The target is protein S100-A3 from Sorex.

Target sequence: MTRPLEKAVAAIVCTFQEYAGRCGDKHKLCQSELKELLQKELPTLGPTELRECDYNKFMSALDTNKDCEVDFMEFMRAVACLCVYCHEYLKGCPTEPPCGQ

Starting binder sequence: SPYEEKFKNLLREAFLLFMLEIILDEGGSEEDLERWAEALGKMAEEHIDKNSKAYKIIMKYVAKIIEAIKNGASKEEIKKLMRETIREIAKNQ

The predicted pose of the binder on its target:
């Protein structure tokens, strides 16, 4: 039986691989592939419509080596940042559950 | 489950604040920054009970962030408001 963390690792790697390589480098995400990944795999996030300039800014932030594509390490940095934001949210709540939960 | 919905709202809030920080760091226009701050308010209107403390906190801080942007507040001042938003919501959930 696969543990939740093992499933999460596999999901992240497999999702990246599914979208990477449709155009250009088969191991990197171009802007259109990144856009499709966000829209299809993270539908809970953000407004229903992101403008092209929003995707450009997101791509620019991830593309640390400035080759106009996002490699897996850059993608993982974005995933890690999002996880850190979620963790900060939980960490800022020092409340204990009420009795009875 | 109520915990699942709470986590989805956490993820939405985290993503919108993450994007606002990106736009701020990348030199986005005041219009872009205001639009993303307003998107946080819209997320609350769509997904959070308007009678809840969380809704009221989000709308209060959206207004504060937009006002700070219009007044030319520094990146650090705006990031401080973003962190306060997270902290206040967490206290009241």
């Amino acid at each position: 039986m696969t543990r939740p963390l093992e499933k999460a690792v596999a999901a992240i790697v497999c999702t990246f691989q599914e979208y990477a390589g449709r155009c250009g480098d088969k191991h990197k995400l171009c802007q259109s592939e990144l856009k499709e990944l966000l829209q299809k795999e993270l539908p809970t996030l953000g407004p229903t419509e992101l403008r092209e300039c929003d995707y450009n800014k997101f791509m620019s932030a991830l593309d640390t080596n400035k080759d106009c594509e996002v490699d897996f390490m850059e993608f993982m940095r974005a995933v890690a940042c999002l996880c850190v934001y979620c963790h900060e949210y939980l960490k800022g709540c020092p409340t204990e559950p009420p009795c009875g939960q | 489950s109520p915990y699942e919905e709470k986590f989805k709202n956490l993820l939405r809030e985290a993503f919108l604040l993450f994007m606002l920080e990106i736009i701020l760091d990348e030199g986005g226009s005041e219009e872009d920054l205001e639009r993303w701050a307003e998107a946080l308010g819209k997320m609350a209107e769509e997904h959070i009970d308007k009678n809840s403390k969380a809704y009221k906190i989000i709308m209060k801080y959206v207004a504060k962030i937009i006002e700070a942007i219009k007044n030319g507040a520094s990146k650090e001042e705006i990031k401080k408001l973003m962190r306060e938003t997270i902290r206040e919501i967490a206290k009241n959930q």

All structures and outcomes here are computed rather than measured, with each effect judged by comparing predicted interfaces.

## Design 1: position 17

Mutating the binder from L to A at position 17 leaves predicted stability about the same. Either side chain reaches from helix 1 to target Y85, so the extra bulk of leucine seems to add little here. The starting design is kept.

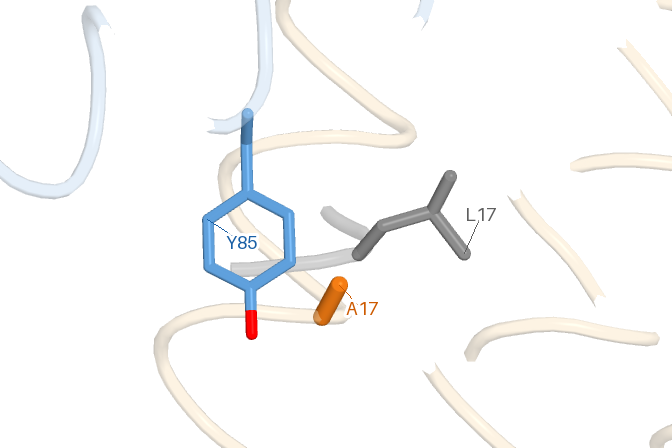
L to A at position 17 beside target Y85, with the old side chain in gray, the new one in orange and the target in blue. Throughout, dashed lines are the polar contacts of just the one model drawn; the text counts only contacts that most of the models share.

## Design 2: position 93

With Q to E at position 93, the design performs on a par with the start in silico. The binder's terminal glutamine has no steady partner, and glutamate only grazes target Y89. Binder R87 gains a salt bridge to target E88, but helix 1 loses packing against target Y89 and L90, and these changes may cancel. Q93 stays.

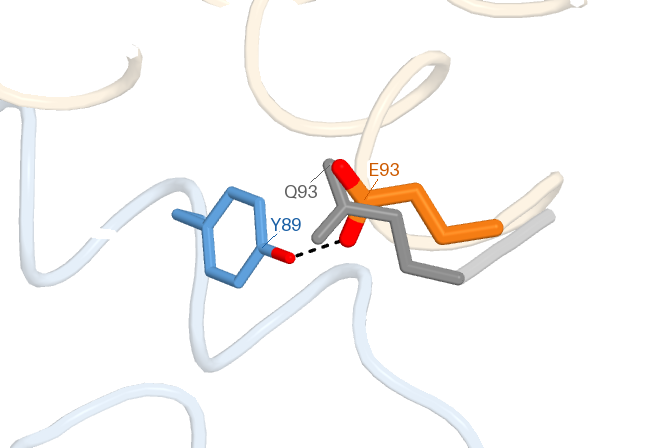
Q to E at position 93, shown with target Y89.

## Design 3: position 18

F to I at position 18 makes no appreciable difference in silico. Isoleucine keeps the phenylalanine's contacts with target C81 and Y85 and adds L82, while binder L10 and E13 lose some packing. This hydrophobic patch apparently accepts a nonaromatic side chain in the starting pose, but the mutation is not carried forward.

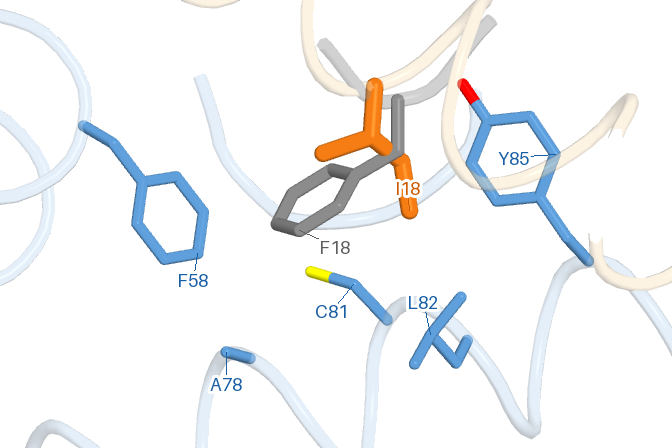
F to I at position 18 among target F58, A78, C81, L82 and Y85.

## Design 4: position 11

L to A at position 11 is predicted to stabilize the complex. Leucine lies against target L82, whereas alanine meets target L45 in a shifted pose. Binder Y3, K6 and F7 now reach target L90, C93 and C86, respectively, while binder K8 and R12 leave target T44. The benefit may come from this repositioning more than from the alanine's own contact. This becomes the best design so far.

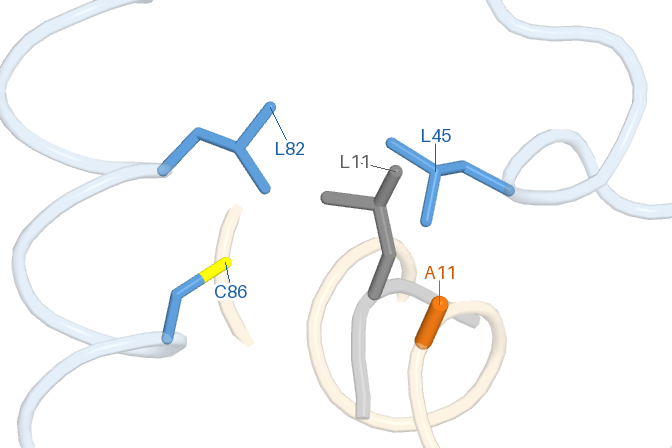
L to A at position 11, with target L45, L82 and C86.

## Design 5: positions 14, 22, 85 and 86

This design combines A to R at position 14, I to H at position 22, T to F at position 85 and I to V at position 86. It underperforms the best design so far in silico.

The pose shifts, and arginine spreads over target L82, Y85 and P97 where alanine only brushes Y85. Histidine gives up the isoleucine's hydrophobic contacts with target F58, L62 and C81, keeps A61 and hydrogen bonds to S60. Valine loses target E88 and Y89 and scarcely reaches Y85. Binder position 85 has no steady partner in either form. Lost hydrophobic packing is a plausible cause, but no single mutation can be blamed, and all are dropped.

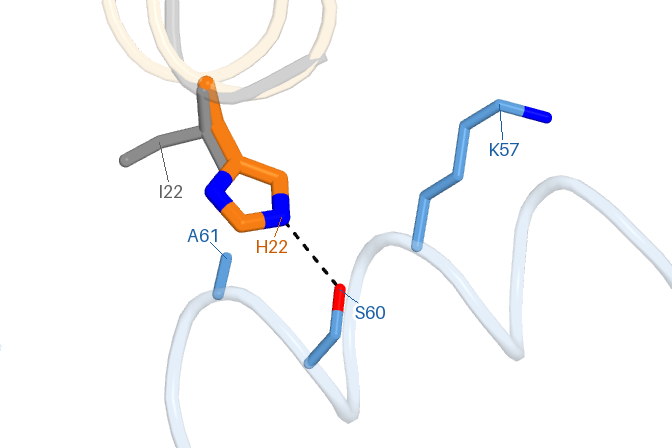
I to H at position 22 near target K57, S60 and A61, with the old binder laid onto the new pose.

## Design 6: position 87

A large destabilization is predicted for R to Q at position 87. The arginine, on binder helix 4, rests against target E88 and G92 and forms a salt bridge with E88. With glutamine, the binder cannot be placed reliably, so its new contacts are unknown. Losing the charge pair may be responsible, and R87 is retained.

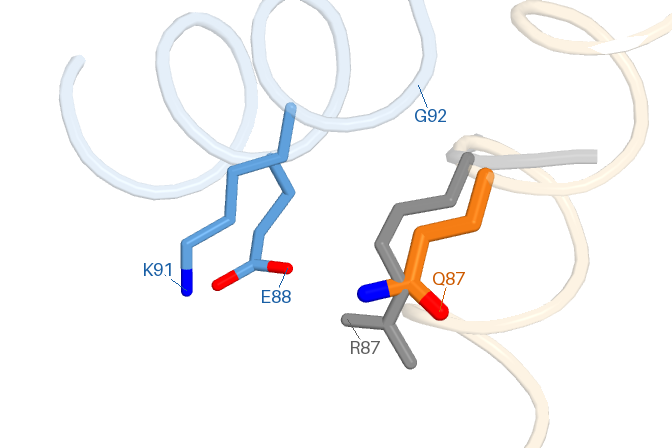
R to Q at position 87 near target E88, K91 and G92, with the variant laid onto the earlier design's pose.

## Design 7: positions 17, 18, 46 and 90

Together, L to V at position 17, F to I at position 18, E to R at position 46 and A to M at position 90 underperform by a wide margin in silico. Beforehand, binder L17 touches target Y85, binder F18 sits among target F58, A78, C81, L82 and Y85, and binder A90 lies against target Y89, G92 and C93. Binder E46 has no steady target contact.

The variant has no trustworthy pose, so its contacts cannot explain the drop. Isoleucine at position 18 is neutral on its own in the starting design, though that need not hold in the shifted pose. None of these mutations is kept.

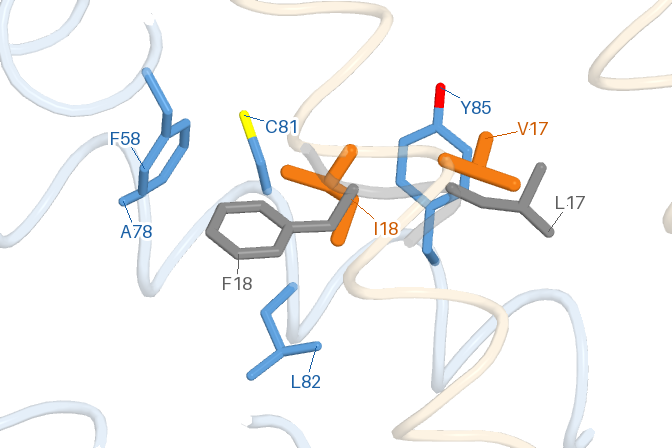
F to I at position 18 and L to V at position 17, with target F58, A78, C81, L82 and Y85.

## Design 8: position 42

K to R at position 42 outperforms the best design so far in silico. Neither side chain makes steady contact with the target from this site on helix 2, although binder I23 gains a contact with target F58. The contacts do not clearly account for the improvement. R42 is carried forward.

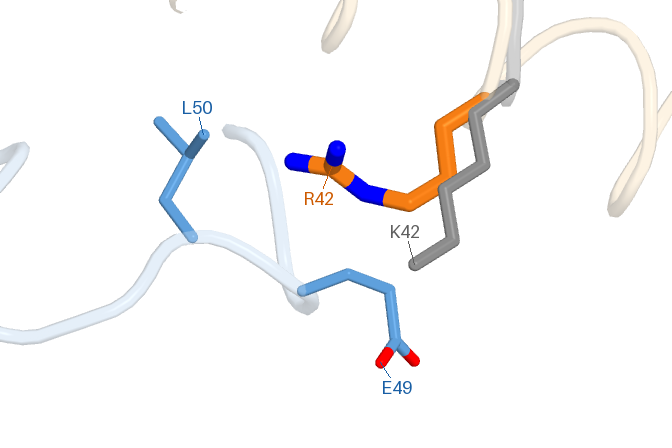
K to R at position 42, shown with target E49 and L50.

## Design 9: positions 10, 14, 15 and 89

The mutations are L to I at position 10, A to S at position 14, F to W at position 15 and I to R at position 89. As a set, they are predicted to stabilize the complex.

Isoleucine keeps the leucine's contacts with target C86 and Y89. Where alanine only skims the surface, serine settles against target Y85 and C86 and hydrogen bonds to the C86 backbone. Tryptophan retains target L45 and P47 and exchanges G46 for F58, extending the hydrophobic contact. Arginine reaches target Y89 from a previously unengaged position.

The pose shifts too: binder E13 gains a hydrogen bond to target Y89, while binder Y3 and K6 lose contacts. The credit cannot be divided among the mutations, and all of them enter the best design so far.

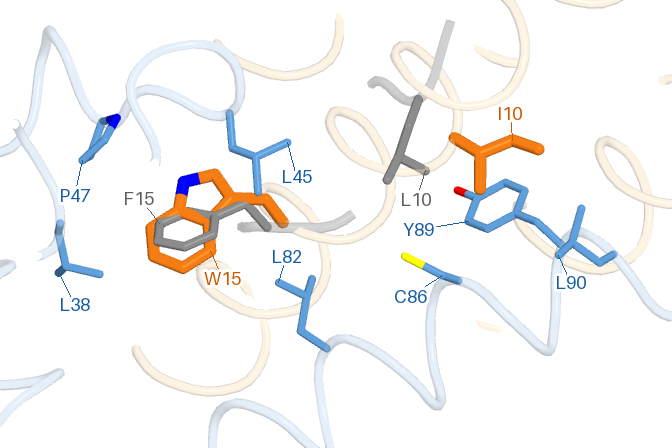
F to W at position 15 and L to I at position 10, with target L38, L45, P47, L82, C86, Y89 and L90.

## Design 10: positions 12, 26, 35 and 86

Combining R to N at position 12, E to I at position 26, R to K at position 35 and I to V at position 86 is predicted to destabilize the complex greatly.

In a shifted pose, asparagine replaces the arginine's faint contacts with hydrogen bonds to the backbone of target T48 and E49. Isoleucine meets target T64 but lacks the glutamate's hydrogen bond to target S60. Lysine, despite its positive charge, does not keep the salt bridge from binder R35 to target D54. Valine keeps the same partners as binder I86. The lost polar contacts may outweigh the new ones, though no mutation is isolated. The set is discarded.

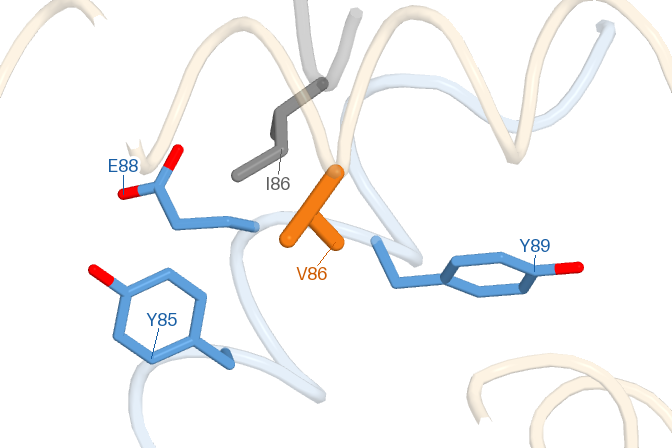
I to V at position 86 beside target Y85, E88 and Y89.

## Design 11: position 23

In silico, I to L at position 23 underperforms the best design so far. Both isomers touch target K57, but with leucine, binder E26 loses its contact with that lysine and binder W36 loses its hydrogen bond to target D54. The different branching may disturb these neighbors, and I23 stays.

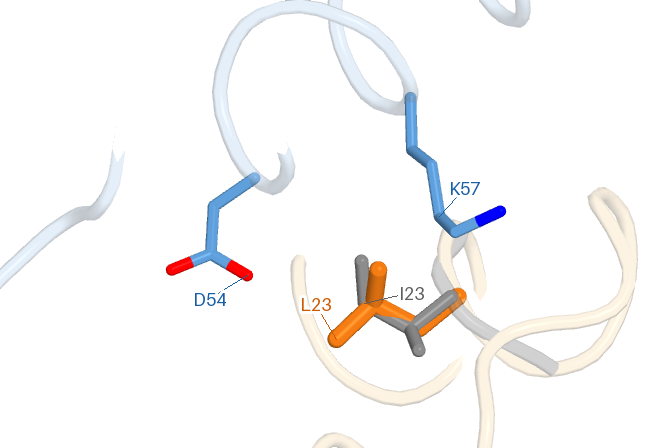
I to L at position 23, with target D54 and K57.

## Design 12: position 22

The complex is predicted to be less stable with I to M at position 22. Methionine keeps target F58 and A61 and also reaches L62, while binder E26 loses contact with target K57. The more rigid, branched isoleucine may fit this hydrophobic surface better than a flexible chain does. I22 is retained.

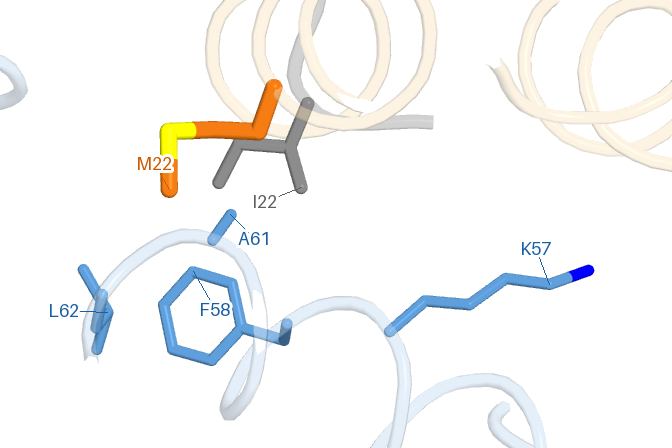
I to M at position 22 among target K57, F58, A61 and L62.

## Design 13: position 14

S to M at position 14 underperforms heavily in silico. Methionine still touches target Y85 and C86, but the serine's hydrogen bond to the C86 backbone is gone. Binder I10 also loses target C86, and binder E13 loses its hydrogen bond and packing with target Y89, suggesting that the larger side chain crowds the site. S14 stays.

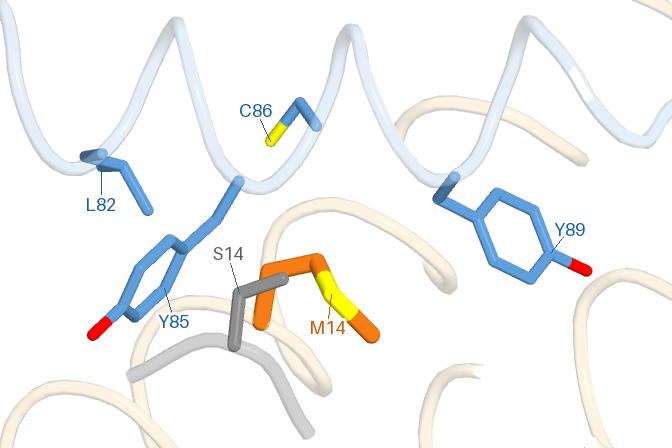
S to M at position 14, with target L82, Y85, C86 and Y89.

## Design 14: position 11

A to L at position 11, which restores the starting residue, outperforms the best design so far in silico. Alanine makes only glancing contact with target L45, L82 and C86, whereas leucine sits against T44, L45 and L82. Binder K8 and R12 gain contact with target T44, and binder W15 reaches target L50.

The opposite mutation is favored in design 4, so the preference seems to depend on the neighboring residues and the pose, both of which have since changed. L11 is carried forward.

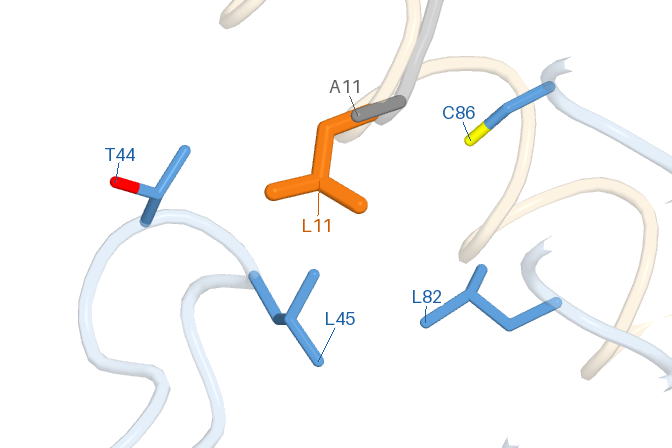
A to L at position 11, with target T44, L45, L82 and C86.

## Design 15: position 14

S to R at position 14 is predicted to destabilize the complex severely. Arginine keeps target Y85 but loses both the packing and the hydrogen bond that serine makes with target C86. Binder L11, W15 and L17 lose contacts as well, despite gains at binder I22 and I23. As with methionine, a long side chain probably does not fit here, and serine is kept.

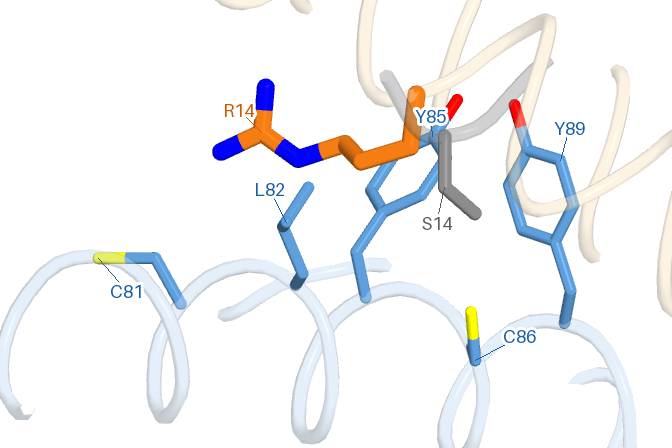
S to R at position 14 among target C81, L82, Y85, C86 and Y89.

## Design 16: position 86

With I to Y at position 86, the design underperforms in silico. Tyrosine keeps the isoleucine's contacts with target Y85 and Y89 but not E88. Binder Q93 loses its hydrogen bond to the target Y89 backbone, and binder M19 loses target L50. The ring may be too bulky for helix 4 to sit as before, and the mutation is dropped.

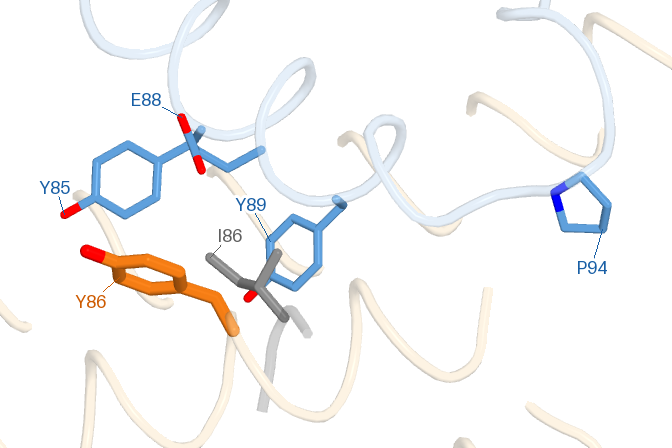
I to Y at position 86, with target Y85, E88, Y89 and P94.

## The overall best and what the predictions favor

Design 14 is the overall best and far outperforms the start in silico. It differs from the start by carrying I10, S14, W15, R42 and R89.

Final binder sequence: SPYEEKFKNILRESWLLFMLEIILDEGGSEEDLERWAEALGRMAEEHIDKNSKAYKIIMKYVAKIIEAIKNGASKEEIKKLMRETIRERAKNQ

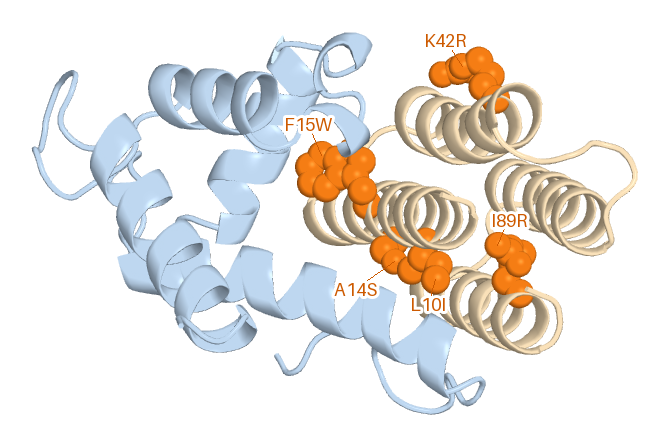
The whole final complex, with the target in pale blue, the binder in pale orange and the side chains that differ from the start as orange spheres.

The predictions favor a binder whose helix 1 presents a hydrophobic face to target L45, L50, F58, C81, L82 and Y85. Binder L11, W15, F18, M19 and I22 supply that face, although the preference at position 11 depends on context and W15 is tested only as part of a set. Isoleucine is favored over methionine at binder position 22 and over leucine at 23. At position 14, they favor a small residue, with serine able to hydrogen bond to the target C86 backbone.

Polar contacts surround this face in the best model. Binder E13, E21 and E26 hydrogen bond to target Y89, Y85 and S60, respectively, and binder R35 and W36 engage target D54. Arginine is favored at binder position 42 and pairs with target E49 in the final complex, though that salt bridge is absent in design 8. On helix 4, the predictions favor binder I86 against target Y85, E88 and Y89, with arginine next to it at position 87.

The clearest things to avoid are long side chains at binder position 14 and glutamine at 87, followed by tyrosine at 86. Even conservative swaps deserve caution, since a mutation can keep its own modelled contacts while its neighbors lose theirs.